The binder covered a largely helical, hydrophobic surface on an HTH arsR-type domain-containing protein from Alphaproteobacteria. Leucines and phenylalanines made up much of this surface, with charged side chains along one edge.

Target sequence: MQKLFKALASEPRRRILSYLAAEPLTVGEIADNFEMTLPSISRHLALLKEAGLVREQKRGQYVLYSLAKERLADQLYEFLAPFCPDAQRITDERGRKGGRSKARALN

Starting design, an 83-residue minibinder with three helices: GVEADARRFFRRAKRDLERIIGAIFADPDALRDPDIVDELRYIRDRAARYRRALLAAGALTPEQSRRFKNNLEDNLRALLDSA

Predicted structure:
Amino acid sequence: MQKLFKALASEPRRRILSYLAAEPLTVGEIADNFEMTLPSISRHLALLKEAGLVREQKRGQYVLYSLAKERLADQLYEFLAPFCPDAQRITDERGRKGGRSKARALN
Amino acid sequence: GVEADARRFFRRAKRDLERIIGAIFADPDALRDPDIVDELRYIRDRAARYRRALLAAGALTPEQSRRFKNNLEDNLRALLDSA
Repeated sequence: MQKLFKALASEPRRRILSYLAAEPLTVGEIADNFEMTLPSISRHLALLKEAGLVREQKRGQYVLYSLAKERLADQLYEFLAPFCPDAQRITDERGRKGGRSKARALN
Repeated sequence: GVEADARRFFRRAKRDLERIIGAIFADPDALRDPDIVDELRYIRDRAARYRRALLAAGALTPEQSRRFKNNLEDNLRALLDSA
């Protein structure tokens, strides 16, 4: 089920993502920028989490939300898989991990 | 052939969509930029043309064609409509 573009097709959700692009925030901190109730903000965050665009992280007594950009390439690949074989994505993933792949990439 | 042309198009479309979604992360008003809107419309329209050509060539079944339309073209339309 592709949820990426459905999650992006909402102006409030795009605005939440822009706040999280700057720094991790709690639900209360996000809500401070909106004229929306905390339950409404939480509902948007749940949809963004289901789409793989945000993640939760415990910091002591609080939950921080942060942008989860690392899954975007994989999600778009899933859309396009019939036309884009996966070999380059596997190679790019190992190359992105830094120097470890240098010796392996020469094989 | 039409299959090789489609693969090239969709590889580029993937990169362009990654860049556009990154712009959306950076700016909540990115979908008001006419250049971004035009790129998304171009990708949707071209994807539809390749899908129809691949269907006509027998490279897609009708079910595959419908799933591809629903997963990309219809979702890009919904994104554009939400601006």

Every structure and every effect on binding described here was a model's prediction, at best a reasonable guess, and none was measured. Each round altered the current lead, initially the starting design, and was judged against it.

Round 1 made the substitution E18T in the binder's first helix, where the glutamate lay against target A73 and L76. The variant ranked far lower and was dropped. Threonine only grazed target L72 and L76, suggesting that glutamate's longer carbon chain had provided useful packing despite its charged tip.

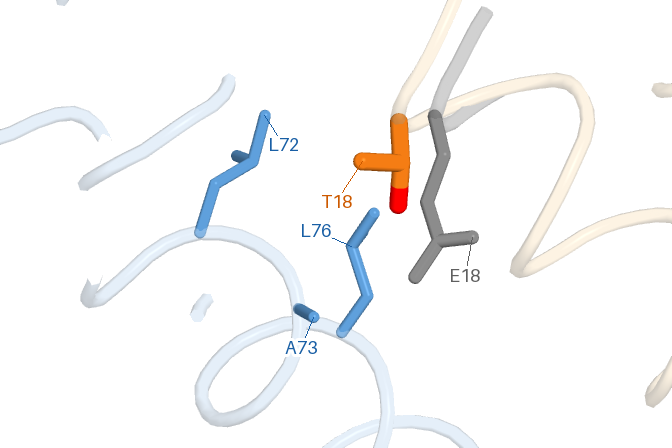
E18T beside target L72, A73 and L76, with the old side chain in gray, the new one in orange and target residues in blue. These views use one predicted model apiece and draw its polar contacts as dashes; some don't hold up in repeat predictions, and the text doesn't count them.

In round 2, I21M replaced a first-helix isoleucine nestled among target F5, L8, L72 and L76. By the model, this design was much less likely to bind. Methionine kept the other contacts but lost target L76. A flexible, unbranched chain probably filled this hollow less well than isoleucine.

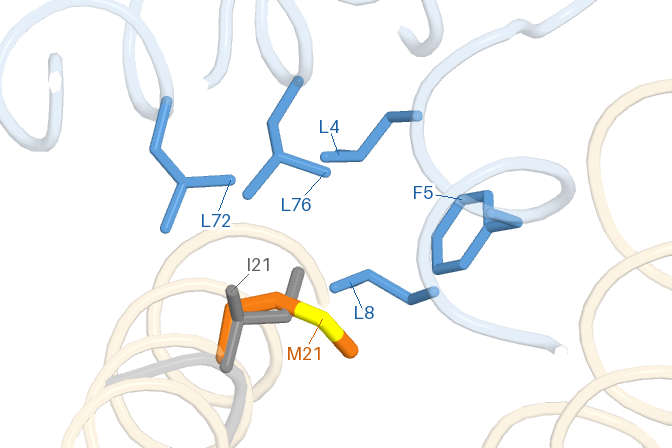
I21M among target L4, F5, L8, L72 and L76.

Round 3 tested F10A, removing a first-helix ring that rested on target F83. The design ranked higher and became the current lead. Alanine made only faint contact with target L80, F83 and C84, but binder A6 and F9 now reached F83, and binder A13 reached L80, while binder F68 left F83. The bulky ring may have kept its neighbors from settling against the target.

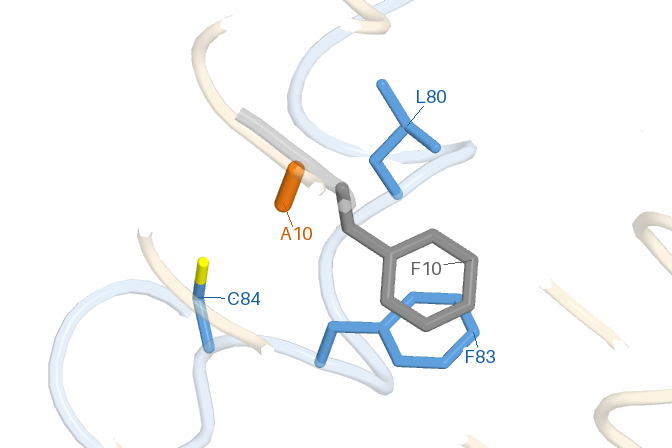
F10A near target L80, F83 and C84.

Round 4 combined E18Y/L31Q. Binder E18 touched target A73 and L76, while L31, in the loop after the first helix, leaned on target R14. The pair ranked far lower. Tyrosine covered target L72, A73 and L76, and glutamine still met R14, but binder S82 lost its backbone hydrogen bond to that arginine as binder P28 gained one. Neither substitution could be blamed alone.

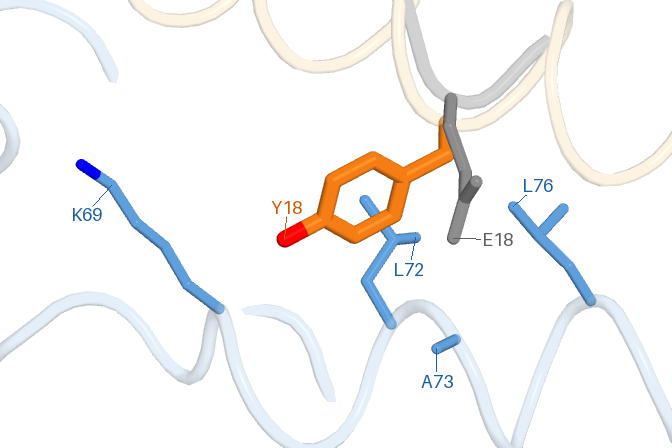
E18Y with target K69, L72, A73 and L76.

Next came V37S/F68I in round 5. V37, in the second helix, had no lasting target contact, and F68, in the third, touched target P82. The model judged the result more likely to bind, and both substitutions were carried forward. Serine also stayed clear of the target, whereas isoleucine reached both P82 and F83. Elsewhere, binder R11 picked up target L106 and binder A6 left F83. A better fit at position 68 was plausible, though the serine might also have contributed.

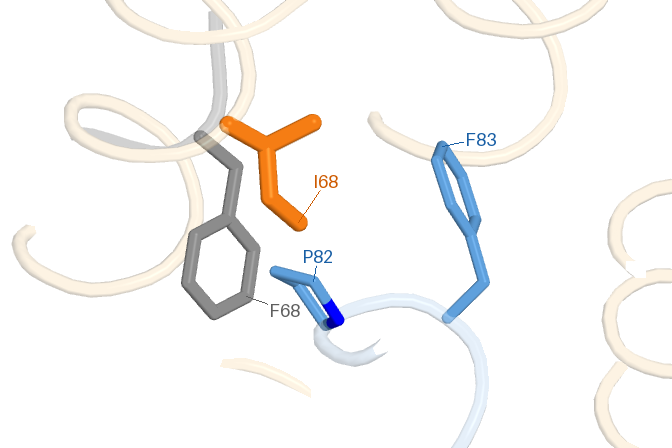
F68I next to target P82 and F83.

Round 6 shortened a third-helix side chain with L72V, where the leucine met target F79 and F83. This variant ranked higher and took over as the current lead. Valine retained both partners, and binder K14 gained contact with target L76. The smaller side chain perhaps let the helices sit more snugly together.

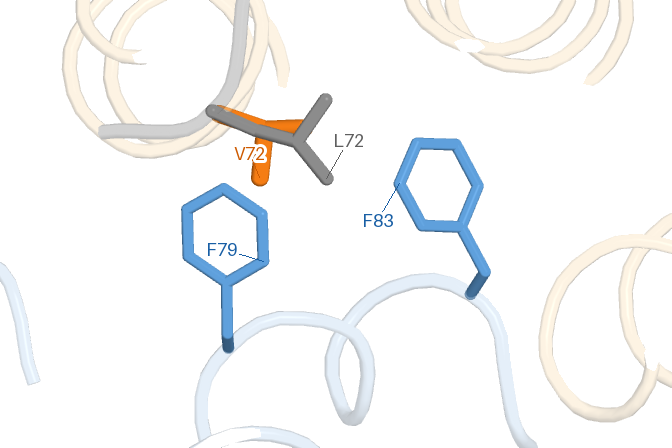
L72V by target F79 and F83, with the old binder overlaid on the new pose.

In round 7 the substitutions were F25L/A47Y. F25, late in the first helix, lay against target L17, L53, L67 and K69, and second-helix A47 touched target F83. Binding became much less likely, by the model. Leucine kept only target L17. Tyrosine packed against target F79 and F83 and hydrogen-bonded to the F79 backbone, while binder I21 lost target F5. An underfilled pocket at 25 or crowding at 47 could have been responsible.

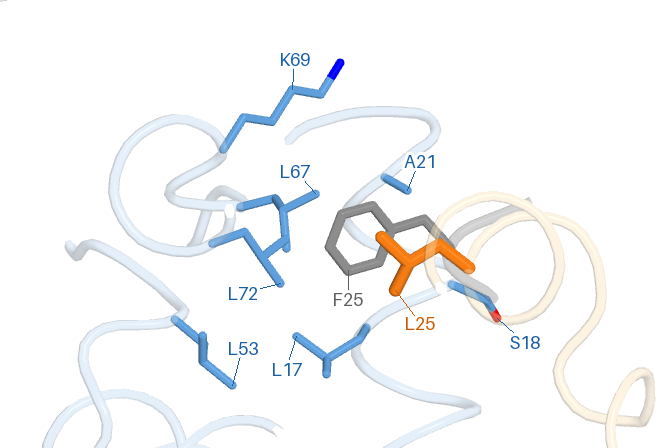
F25L with target L17, S18, A21, L53, L67, K69 and L72.

Round 8 tried F25M alone, at the same pocket of target L17, L53, L67 and K69. The ranking was essentially unchanged, so the current lead kept its phenylalanine. Methionine held all of those contacts, and its backbone formed a hydrogen bond with that of target S18. Hydrophobic reach, which leucine had lacked, seemed to matter more here than an aromatic ring.

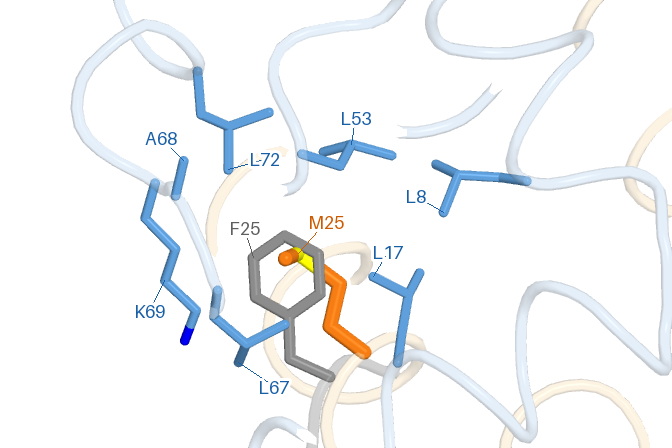
F25M amid target L8, L17, L53, L67, A68, K69 and L72.

Round 9 enlarged the second-helix alanine beside target F83 with A47L. The design ranked about level and was not adopted. Leucine touched target L80 and F83, and binder R51 reached F83, but binder F9 and A13 lost their hold on F83 and L80, respectively. The gains and losses apparently canceled.

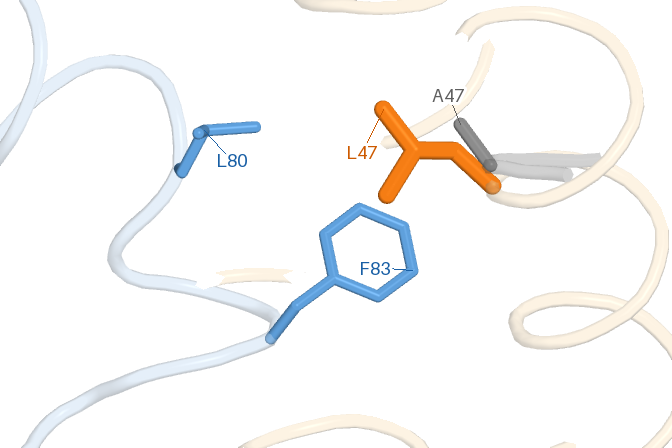
A47L against target L80 and F83.

Round 10 paired I24T/A83E. First-helix I24 rested on target R14, which the binder's terminal A83 merely brushed. The variant ranked lower. Threonine still packed against R14, and glutamate remained at its fringe without forming a salt bridge. Threonine may have offered less hydrophobic cover for the arginine's stem, but the contacts did not settle the cause.

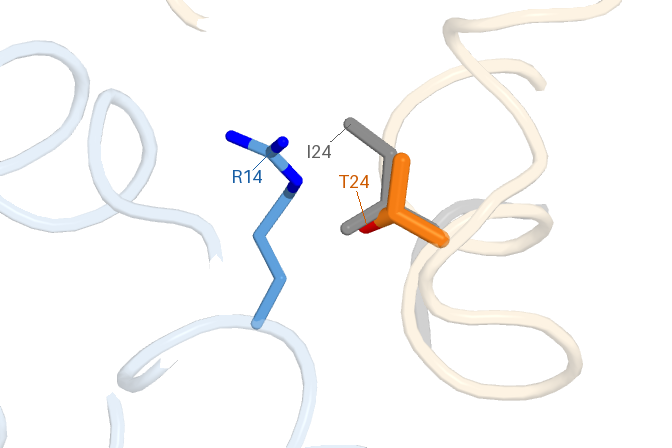
I24T alongside target R14.

Round 11 introduced K14W/L31W. The first-helix lysine stretched across target A73, L76 and Y77, and the loop leucine touched target R14. By the model, the design was far less likely to bind. W14 kept target A73 and L76 but lost Y77, while W31 stayed on R14. Either large ring might have fitted poorly, and their effects could not be separated.

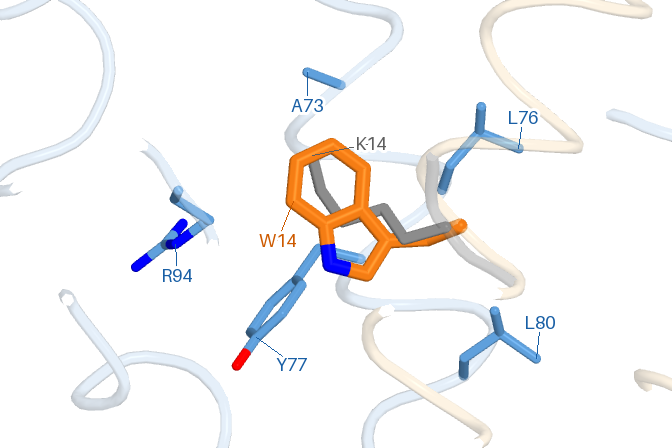
K14W near target A73, L76, Y77, L80 and R94, with the old binder overlaid on the new pose.

In round 12, P28R/S82L altered a loop proline lying on target R15 and S18, and a third-helix serine that touched target A9 and hydrogen-bonded to target R14. The ranking fell sharply. Arginine formed a salt bridge with target E11 but also sat near the like charge of target R15. Leucine kept A9 and lost the hydrogen bonds to R14. Those missing bonds, charge repulsion or a looser loop could each have outweighed the salt bridge.

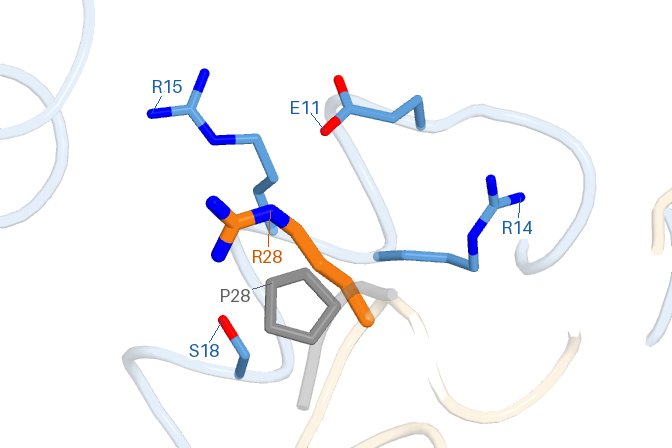
P28R with target E11, R14, R15 and S18.

Round 13 made L79Y, at a third-helix leucine seated on target F5 and L8. This design ranked far below the current lead. Tyrosine touched the same residues, but binder F25 lost target L53, binder L31 lost target R14, and binder N75 lost target F5. The larger side chain seemed to have pushed other parts of the interface out of place.

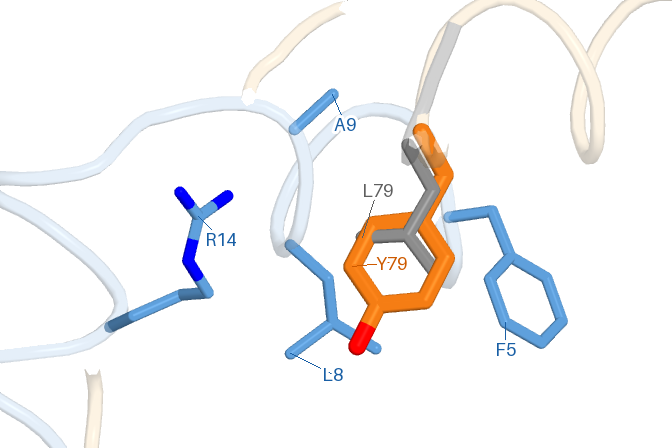
L79Y beside target F5, L8, A9 and R14.

Round 14 turned to E3V, near the start of the first helix, where glutamate made no stable contact with the target. The design was about as likely to bind as before, by the model, and the current lead stayed. Valine made no stable contact either, as expected for a position outside the interface.

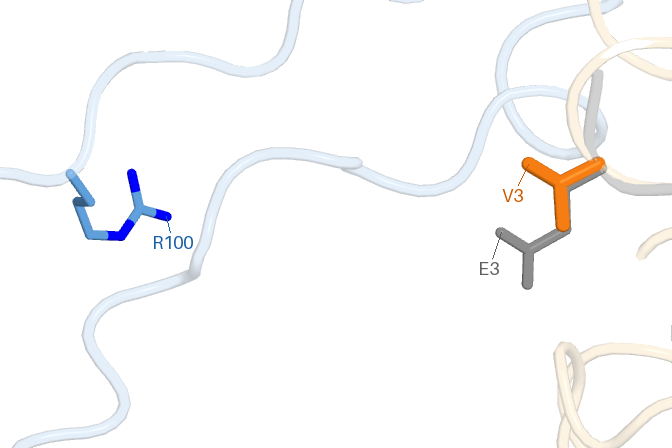
E3V shown with target R100.

Round 15 tested N71S, at a third-helix asparagine touching target Q2. The ranking hardly moved, and the asparagine was retained. Serine gave up Q2 and only skimmed target F79, so the original contact probably contributed little.

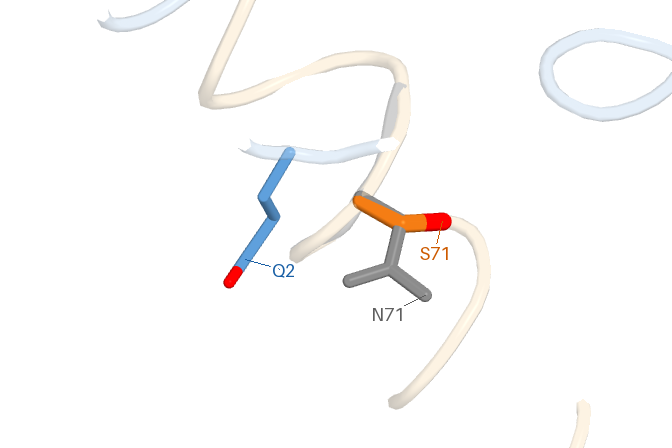
N71S near target Q2.

In round 16, L17R replaced a first-helix leucine that lay against target L76 and F79. The variant ranked far lower, and the model could not place it on the target with confidence. Burying a charge against such a hydrophobic patch was the likely obstacle.

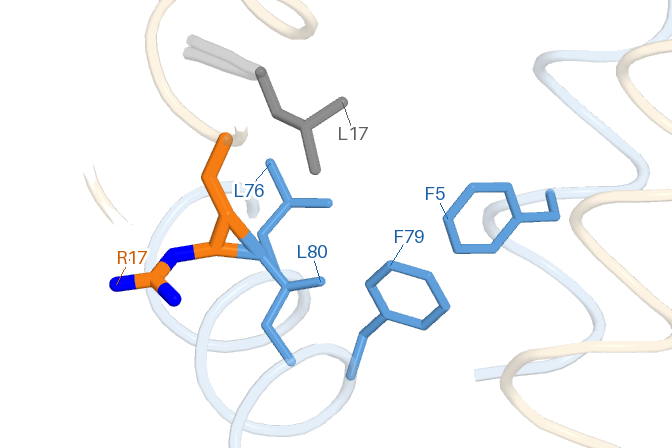
L17R with target F5, L76, F79 and L80.

The best design overall came from round 6 and carried F10A/V37S/F68I/L72V. It ranked far higher than the starting design, and its interface was predicted with confidence.

Final sequence: GVEADARRFARRAKRDLERIIGAIFADPDALRDPDISDELRYIRDRAARYRRALLAAGALTPEQSRRIKNNVEDNLRALLDSA

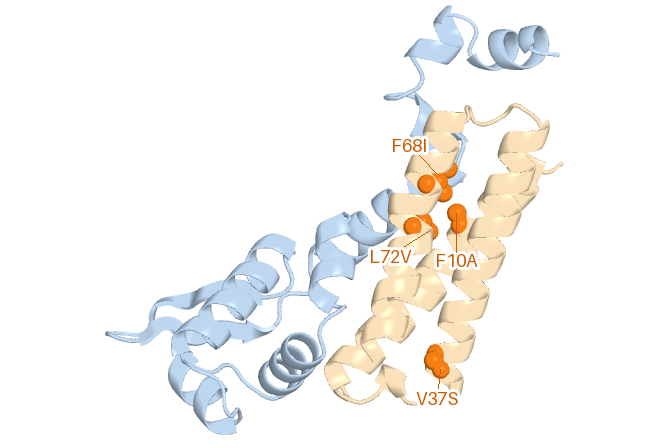
The whole final complex, with the target in pale blue, the binder in pale orange and side chains that differ from the start as orange spheres.

For this target, the predictions favored a closely fitted hydrophobic core: binder L17 on target L76 and F79, binder I21 among target F5, L8, L72 and L76, and binder L79 on target F5 and L8. Binder position 25 suited phenylalanine or methionine, both able to span the pocket formed by target L17, L53, L67 and K69. Around target F83, smaller side chains were preferred, with alanine at binder position 10, valine at 72 and possibly isoleucine at 68.

At the rim, the predictions favored keeping the long side chain of binder E18 over target L76. They also supported, less directly, retaining binder K14, I24, P28 and L31, along with the hydrogen bonds from binder S82 to target R14, since these were changed only in pairs. Binder positions 3, 47 and 71 tolerated valine, leucine and serine, respectively. The changes to avoid were a charge at binder position 17, a short side chain at 18, methionine in place of the branched residue at 21, and a bulky aromatic ring at 79.